User: The target is a glyoxalase/bleomycin resistance/dioxygenase family protein from Actinomycetes: MSTTFIGITYDARDAERVARFWGAVLGRRVADGASTEHATVLAADPDGGGPRISFHQVPESKTVKNRLHIDLMSTDPARELERILGLGATIVAEQSVGDLRWTTLADPEGNEFDLIAGLA

The starting design is a 70-residue minibinder: SELYTMSRSFFYRLFRILLAVVGDRASYTEEERGGEPYIYLSYIKDSGREVKLTILIDRNRDRDRDRDRQ

This is the structural model for those sequences.
Amino acid sequence: MSTTFIGITYDARDAERVARFWGAVLGRRVADGASTEHATVLAADPDGGGPRISFHQVPESKTVKNRLHIDLMSTDPARELERILGLGATIVAEQSVGDLRWTTLADPEGNEFDLIAGLA
Amino acid sequence: SELYTMSRSFFYRLFRILLAVVGDRASYTEEERGGEPYIYLSYIKDSGREVKLTILIDRNRDRDRDRDRQ
């Protein structure tokens, strides 16, 4: 097999801003040469520790919910929620069912993602 | 176990998140009781403790769709 999964690309109005958001959330570098038109969040491990996330400028704003979510999980979800909000995320919903807790957030481009609390 | 009420679409979102947390240690079954759909959800935490929830599915759609019919 010669096919390799190398990353995910999002459309954005301001590629650099949302890439710097995700770089800060994930603790990963934004590749040199980031601009409004194009930016890439590099993998944490150069040896393939996960896909890069790229952003390409489009004129359209997001108008409907995403069909793709990034899922994050944390052992200290309250602290991480405060940190991620401080980076520019907004809360879409907070959910609790049984022991399961998660917050649906939006990034600066309005892309929904989840912050999931680990179960004890 | 606890009883919850939710839309079917919300239940599917819940179950997907639950699978992300506990992997294959979650499952559910569904039955009708008195004409209402009930889901019996179970999962096992990392501690080994089993959790069971009973969920009544709201067949009348969510509140937004009911308001759209008015």

Where do they meet?

Advisor: The binder's first helix lies against a largely nonpolar patch of the target: V97, L100, W102, I116, M73 and L119. The binder's strands meet the target's G98–D99 loop, and the target's acidic D71 and D114 lie nearby. All structures and binding changes here are computed, with no measurement to confirm them. Each variant is compared with the baseline, the best design so far.

User: The binder's helix residue V21 touches the target's M73 and L119, and its strand residue K45 forms a salt bridge with the target's D99. What do V21Y and K45L do?

Advisor: The pair is predicted to be very harmful, and no reliable complex emerges. Tyrosine may be too bulky here, and leucine cannot pair with an acid, but the two effects can't be separated.

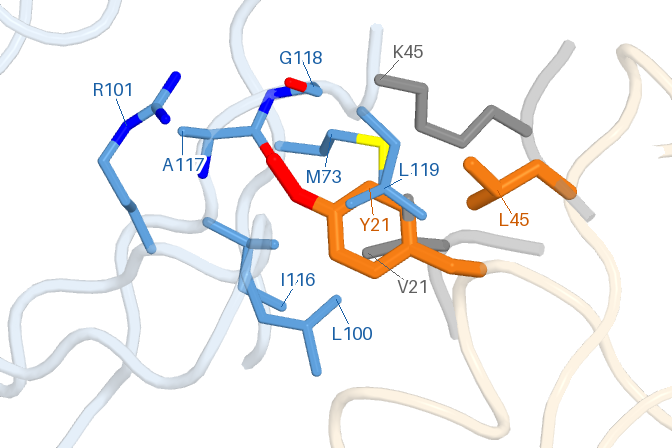
V21Y and K45L near the target's M73, I116 and L119, with old side chains gray, new ones orange and target residues blue. Only one of the repeated predictions is pictured each time, with dashes for its possible hydrogen bonds; the text goes by what most predictions agree on, which may be fewer bonds.

User: What about E2A with L53F? Both are in strands, where E2 makes no lasting contact and L53 rests against the target's G98.

Advisor: They are predicted to be harmless, with no real gain, so the baseline stays. A2 is also out of contact, while F53 meets the target's V97, apparently trading one nonpolar contact for another.

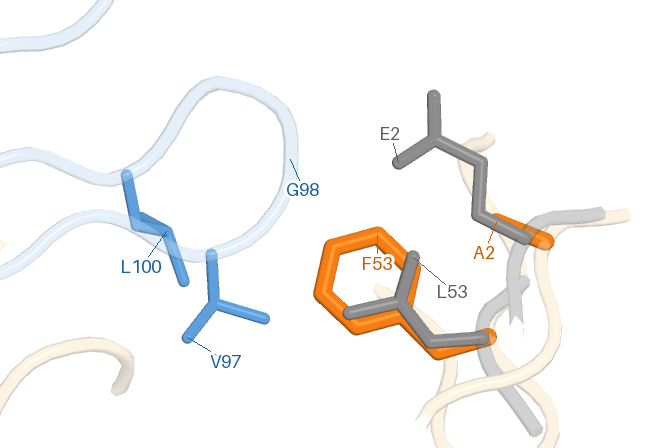
L53F and E2A, with the target's V97, G98 and L100.

User: Strand residue Y4 touches the target's V97 and hydrogen-bonds to the G98 backbone. Helix residue F10 covers Q95, V97 and W102. How do Y4F and F10Q fare?

Advisor: This variant is computed to be unfavorable. F4 keeps V97 but lacks the hydroxyl for the hydrogen bond, and Q10 only grazes Q95. Either loss could matter.

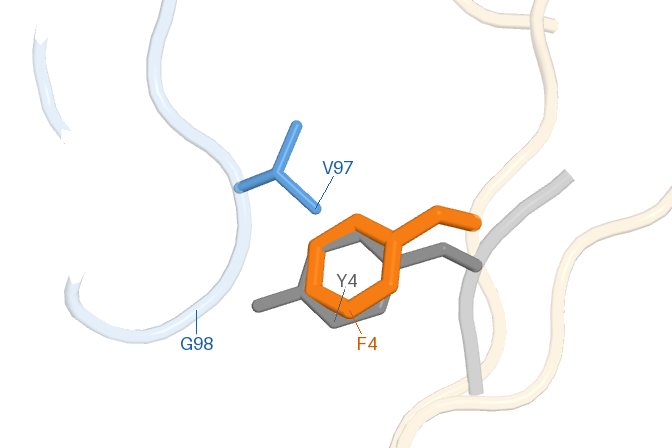
Y4F beside the target's V97 and G98.

User: Suppose F10E replaces that same ring, and V21L changes the valine touching the target's M73 and L119.

Advisor: The combination is computed to be neutral and isn't kept. E10 leaves the interface, L21 touches I116 and L119, and the binder's R13 gains a hydrogen bond to the target's T104. Either the ring is dispensable or the new contacts offset its loss.

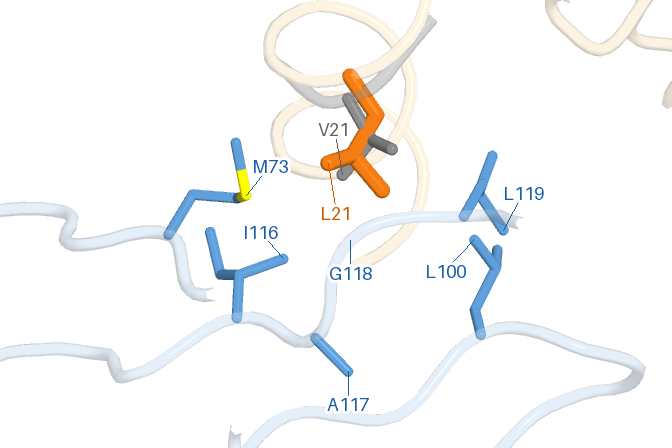
V21L among the target's M73, I116 and L119.

User: And E2Q with K45N, changing the noncontacting glutamate and the lysine paired with the target's D99?

Advisor: These substitutions are predicted to be harmless, leaving the baseline in place. Q2 makes no lasting contact. N45 hydrogen-bonds to D99, the binder's Y43 engages D99 more fully, and V21 reaches L100. Neutral hydrogen bonds seem able to stand in for the salt bridge.

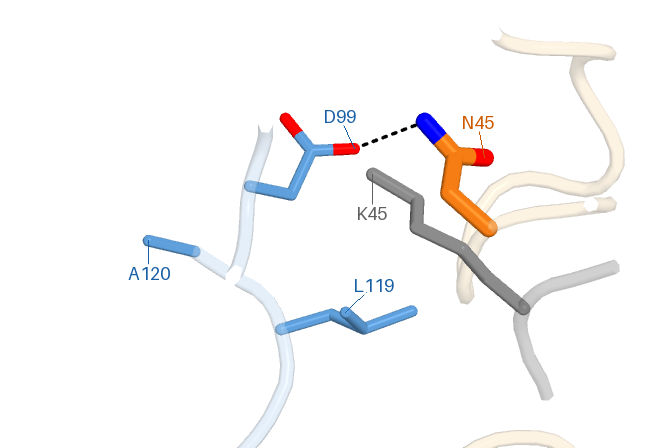
K45N with the target's D99, L119 and A120.

User: Strand residue Y43 hydrogen-bonds to the target's D99 backbone. What if Y43S accompanies V21I, at the position touching M73 and L119?

Advisor: Together they are predicted to be harmful. I21 keeps both contacts and adds I116, and the binder's R16 gains salt bridges with D71 and D114. But S43 loses contact, so the likely cost is that serine is too short to reach the loop.

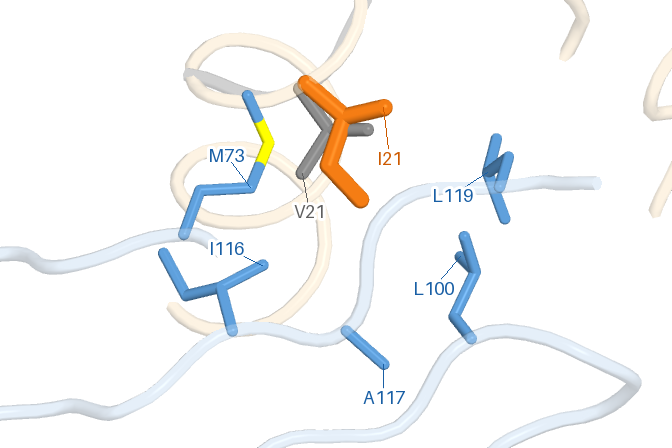
V21I near the target's M73, I116 and L119.

User: In the helix, I17 sits against the target's W102 and I116. What comes of I17H plus F10G, which removes the ring over Q95, V97 and W102?

Advisor: The result is computed to be neutral, so neither is adopted. G10 loses contact, but H17 keeps W102 and I116, reaches D71 and hydrogen-bonds to D114. The binder's R13, V21 and V22 also gain contacts. Histidine plausibly suits this border between nonpolar and acidic surfaces, compensating for the missing phenylalanine.

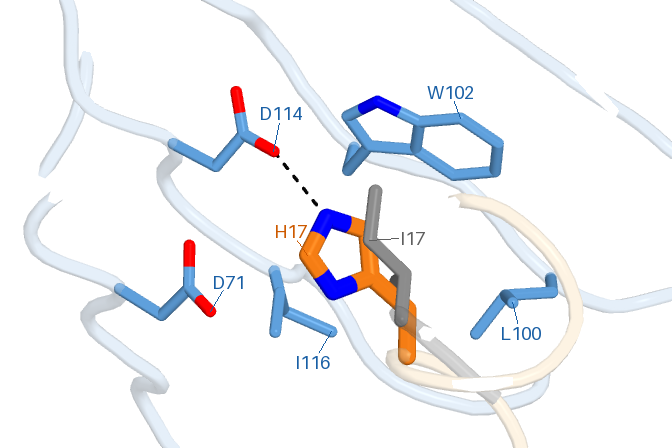
I17H with the target's D71, W102, D114 and I116.

User: Strand residue M6 touches the target's V97, and helix residue L14 touches V97 and W102. What happens with M6I and L14R?

Advisor: That is computed to be highly unfavorable, with no dependable bound arrangement. Forcing a long, charged arginine against nonpolar residues is a plausible cause, though M6I may contribute.

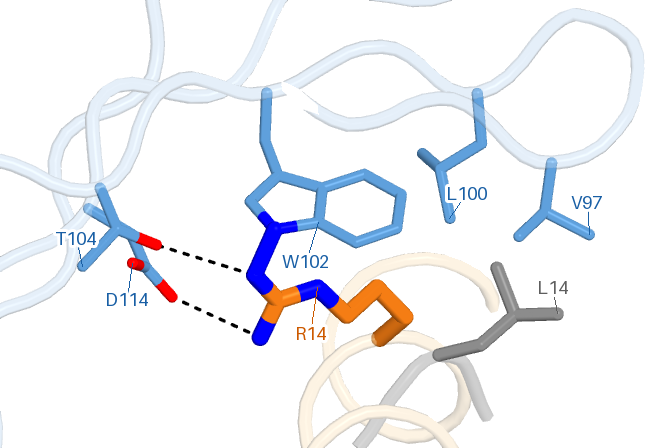
L14R near the target's V97, L100 and W102.

User: How about L14A at that same V97 and W102 contact, with D46P in a loop where the aspartate just brushes the target's A120?

Advisor: The pair is predicted to be helpful and becomes the baseline. A14 still touches V97 and W102, and P46 lies against L119. The binder's Y4 shifts from V97 to G98, while L53 gains V97. Alanine may let the helix settle closer, and proline may stiffen the loop, but neither can be credited alone.

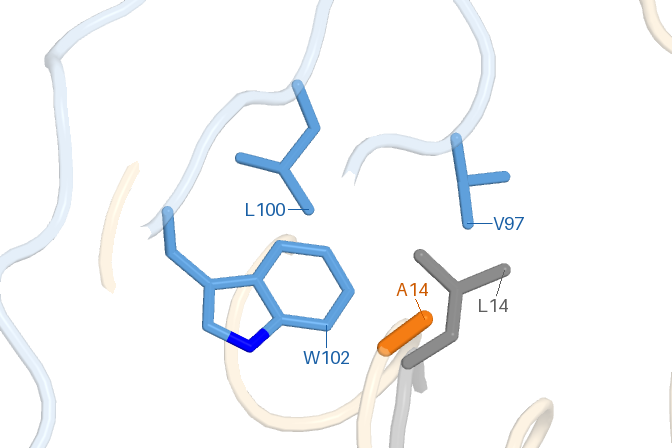
L14A beside the target's V97, L100 and W102.

User: Now A14 touches the target's V97 and W102, as does F10, which also meets Q95. What do F10L and A14S do?

Advisor: They are computed to be unfavorable. L10 retains Q95 and W102 but loses V97. S14 keeps both contacts, yet puts a hydroxyl against nonpolar surface, where it may poorly replace its hydrogen bonds to water.

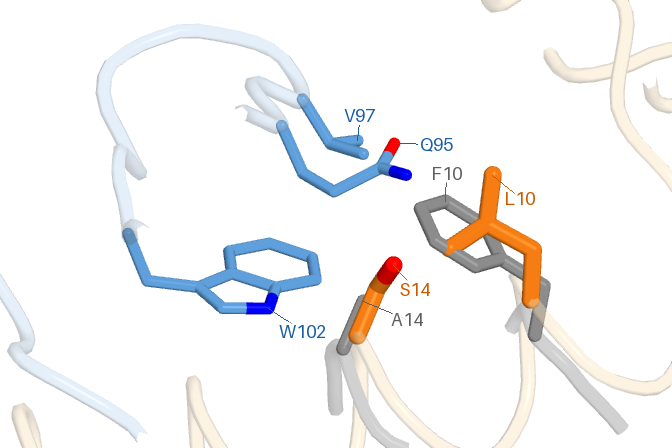
F10L and A14S with the target's Q95, V97 and W102.

User: Strand residue V51 only skims the target's D99, and V21 still touches M73 and L119. What about V21L with V51R?

Advisor: This variant is computed to be favorable, and both substitutions carry forward. R51 lies along D99 and forms a salt bridge with it. L21 trades M73 for I116 and keeps L119, which the binder's Y43 no longer touches. The added charge pair is an appealing explanation, though leucine may share the credit.

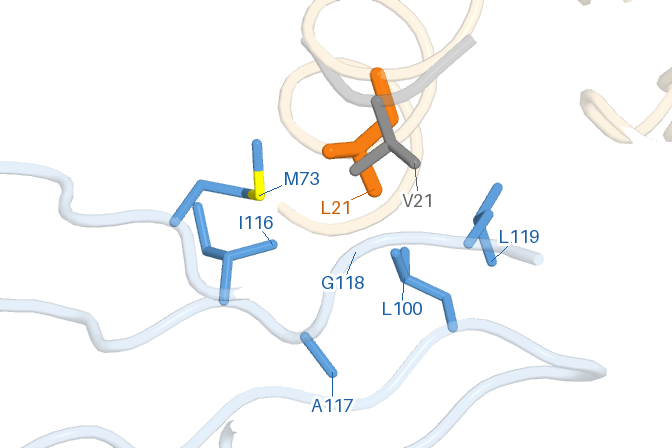
V21L near the target's M73, I116 and L119.

User: K45 pairs with the target's D99, and loop residue S47 makes a backbone-to-backbone hydrogen bond with A120. How do K45H and S47F compare?

Advisor: They are predicted to be severely harmful. H45 hydrogen-bonds to D99 and touches L119, but both F47 and the neighboring P46 lose A120. Since asparagine is tolerated at 45 in an earlier variant, the disturbed loop is the stronger suspect.

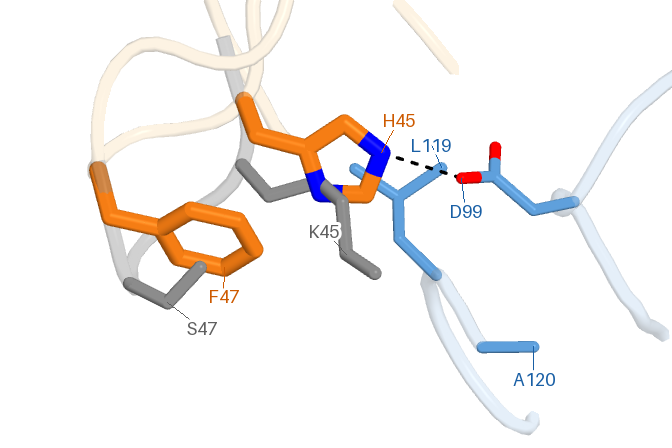
K45H and S47F with the target's D99, L119 and A120.

User: What if A14G removes the methyl against the target's V97 and W102, while L18V shortens a helix residue in light contact with L100 and L119?

Advisor: The change is computed to be strongly unfavorable, and the binder has no reliable placement. Glycine and valine both favor helices less than the residues they replace, so a weakened helix may compound the loss of nonpolar surface.

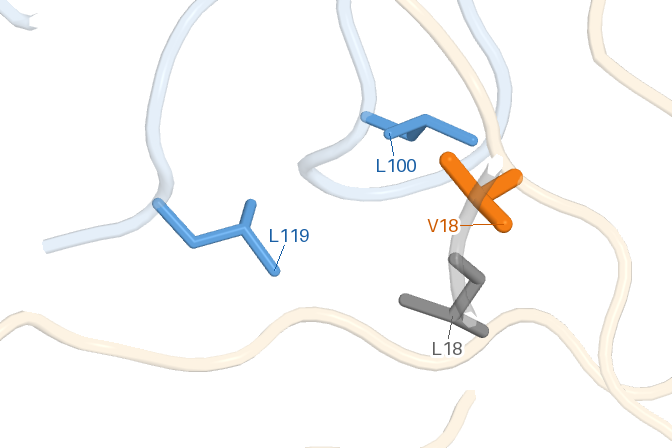
L18V, laid onto the baseline's pose, near the target's L100 and L119.

User: L21 touches the target's I116 and L119, and its helix neighbor V22 grazes L119. What follows from L21D and V22I?

Advisor: These are predicted to be very harmful. D21 meets M73 and L119 and hydrogen-bonds to the L119 backbone, I22 touches L119, and the binder's R13 gains salt bridges with D71 and D114. However, P46 and S47 lose A120. That loss, along with a charge among nonpolar residues, probably outweighs the gains.

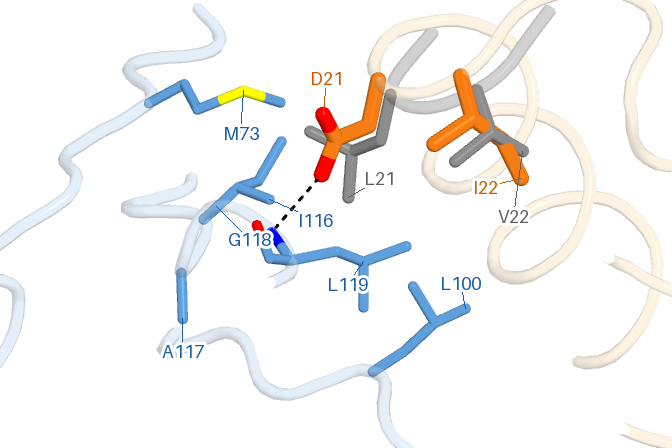
L21D and V22I near the target's M73, I116 and L119.

User: I17 now contacts the target's L100, W102 and I116, while D68, in the second helix, brushes the target's K65. What about I17S with D68E?

Advisor: The pair is computed to be highly unfavorable. S17 loses W102, E68 has no lasting contact, and R51 no longer lies along D99. An R13 salt bridge to D114 and an L21 contact with M73 don't make up for it. Serine is probably too small to cover the tryptophan as isoleucine and histidine do.

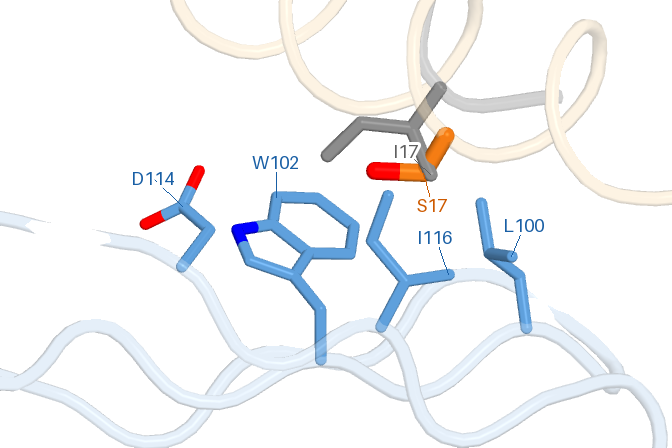
I17S with the target's L100, W102, D114 and I116.

User: How do F10H and K45M fare, replacing the ring on the target's Q95, V97 and W102 and the lysine paired with D99?

Advisor: They are predicted to be harmless but bring no advance, so the baseline holds. H10 keeps all three contacts. M45 touches D99 and L119 without a salt bridge, and S47 loses its hydrogen bond to A120. R51 may supply enough positive charge for D99.

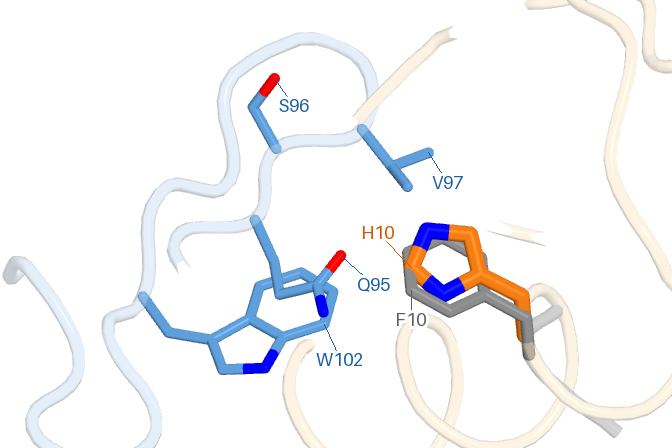
F10H beside the target's Q95, V97 and W102.

User: Strand residue L3 makes no lasting target contact. What does L3F do alongside F10L, again at the Q95, V97 and W102 patch?

Advisor: This combination is predicted to be helpful and becomes the baseline. F3 stays off the target, and L10 keeps all three contacts. The binder's R13 gains salt bridges with D71 and D114, while L21 loses I116. The helix may sit slightly differently, but the contacts don't reveal which substitution is responsible. Leucine's success here does point toward A14S as the problem in their earlier pairing.

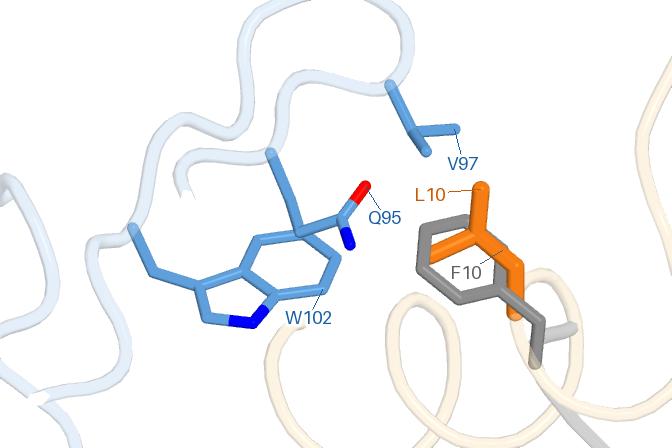
F10L with the target's Q95, V97 and W102.

User: R13 now bridges the target's D71 and D114 and leans on W102, while L10 covers Q95, V97 and W102. What about L10R with R13H?

Advisor: That is computed to be unfavorable. R10 exchanges its contacts for a hydrogen bond to the S96 backbone. H13 keeps W102 and hydrogen-bonds to D114, and L21 regains I116, but both salt bridges disappear. A shorter, mostly uncharged histidine probably serves the two acids less well, though R10 may cost something too.

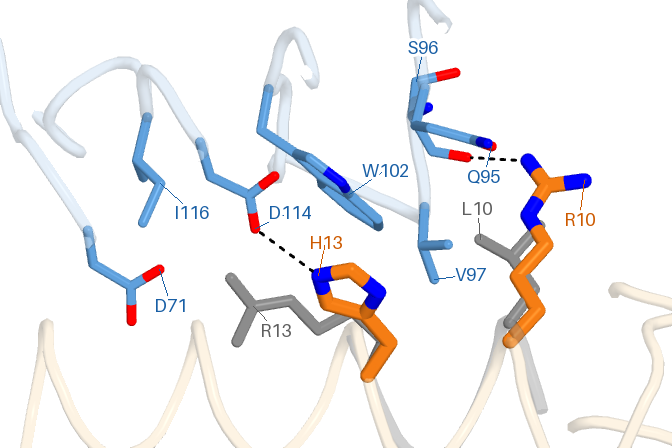
R13H and L10R near the target's D71, S96, V97, W102 and D114.

User: E2 now skims the target's G98, and Y43 lies against D99, hydrogen-bonding to its backbone and side chain. What do E2R and Y43M do?

Advisor: They are predicted to be severely harmful. Neither new residue holds a contact. The binder's L18, L21 and K45 gain some nonpolar contacts, but R13 loses D71, and P46 and S47 lose A120. Methionine lacks tyrosine's hydroxyl, so, as with serine, an anchor on D99 seems to be missing.

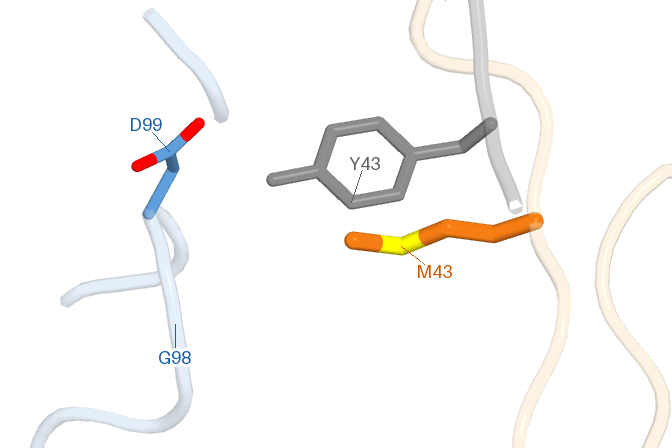
Y43M beside the target's G98 and D99.

User: Which design comes out best overall?

Advisor: The one carrying L3F, F10L, L14A, V21L, D46P and V51R, which is computed to be far more favorable than the start and has a confidently predicted interface.

Its sequence is: SEFYTMSRSLFYRAFRILLALVGDRASYTEEERGGEPYIYLSYIKPSGRERKLTILIDRNRDRDRDRDRQ

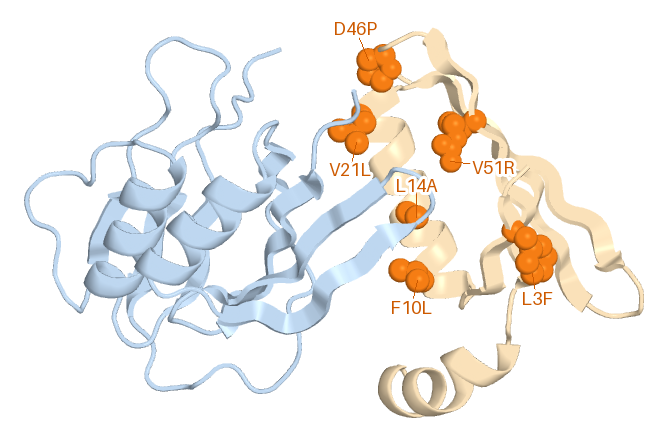
The final complex, with the target pale blue, the binder pale orange and side chains that differ from the start as orange spheres.

User: What does this target want from a binder?

Advisor: The predictions favor a mostly nonpolar helix face over the target's V97, L100, W102 and L119. On the binder, that means a small alanine at 14, a substantial side chain such as isoleucine at 17, and leucines at 18 and 21. Position 10 is more forgiving, with leucine in the best design. Y4, M6 and L53 flank the target's V97 and G98.

Around that patch, they favor polar partners for the target's acids: R13 for D71 and D114, and Y43 and R51 for D99, supported by the more replaceable K45. The binder's P46–S47 loop holds the target's L119 and A120.

Because the substitutions come in pairs, individual blame remains an inference. Still, the predictions argue against arginine, serine or glycine at 14, serine at 17, tyrosine or aspartate at 21, phenylalanine at 47, and giving up the tyrosine at 43.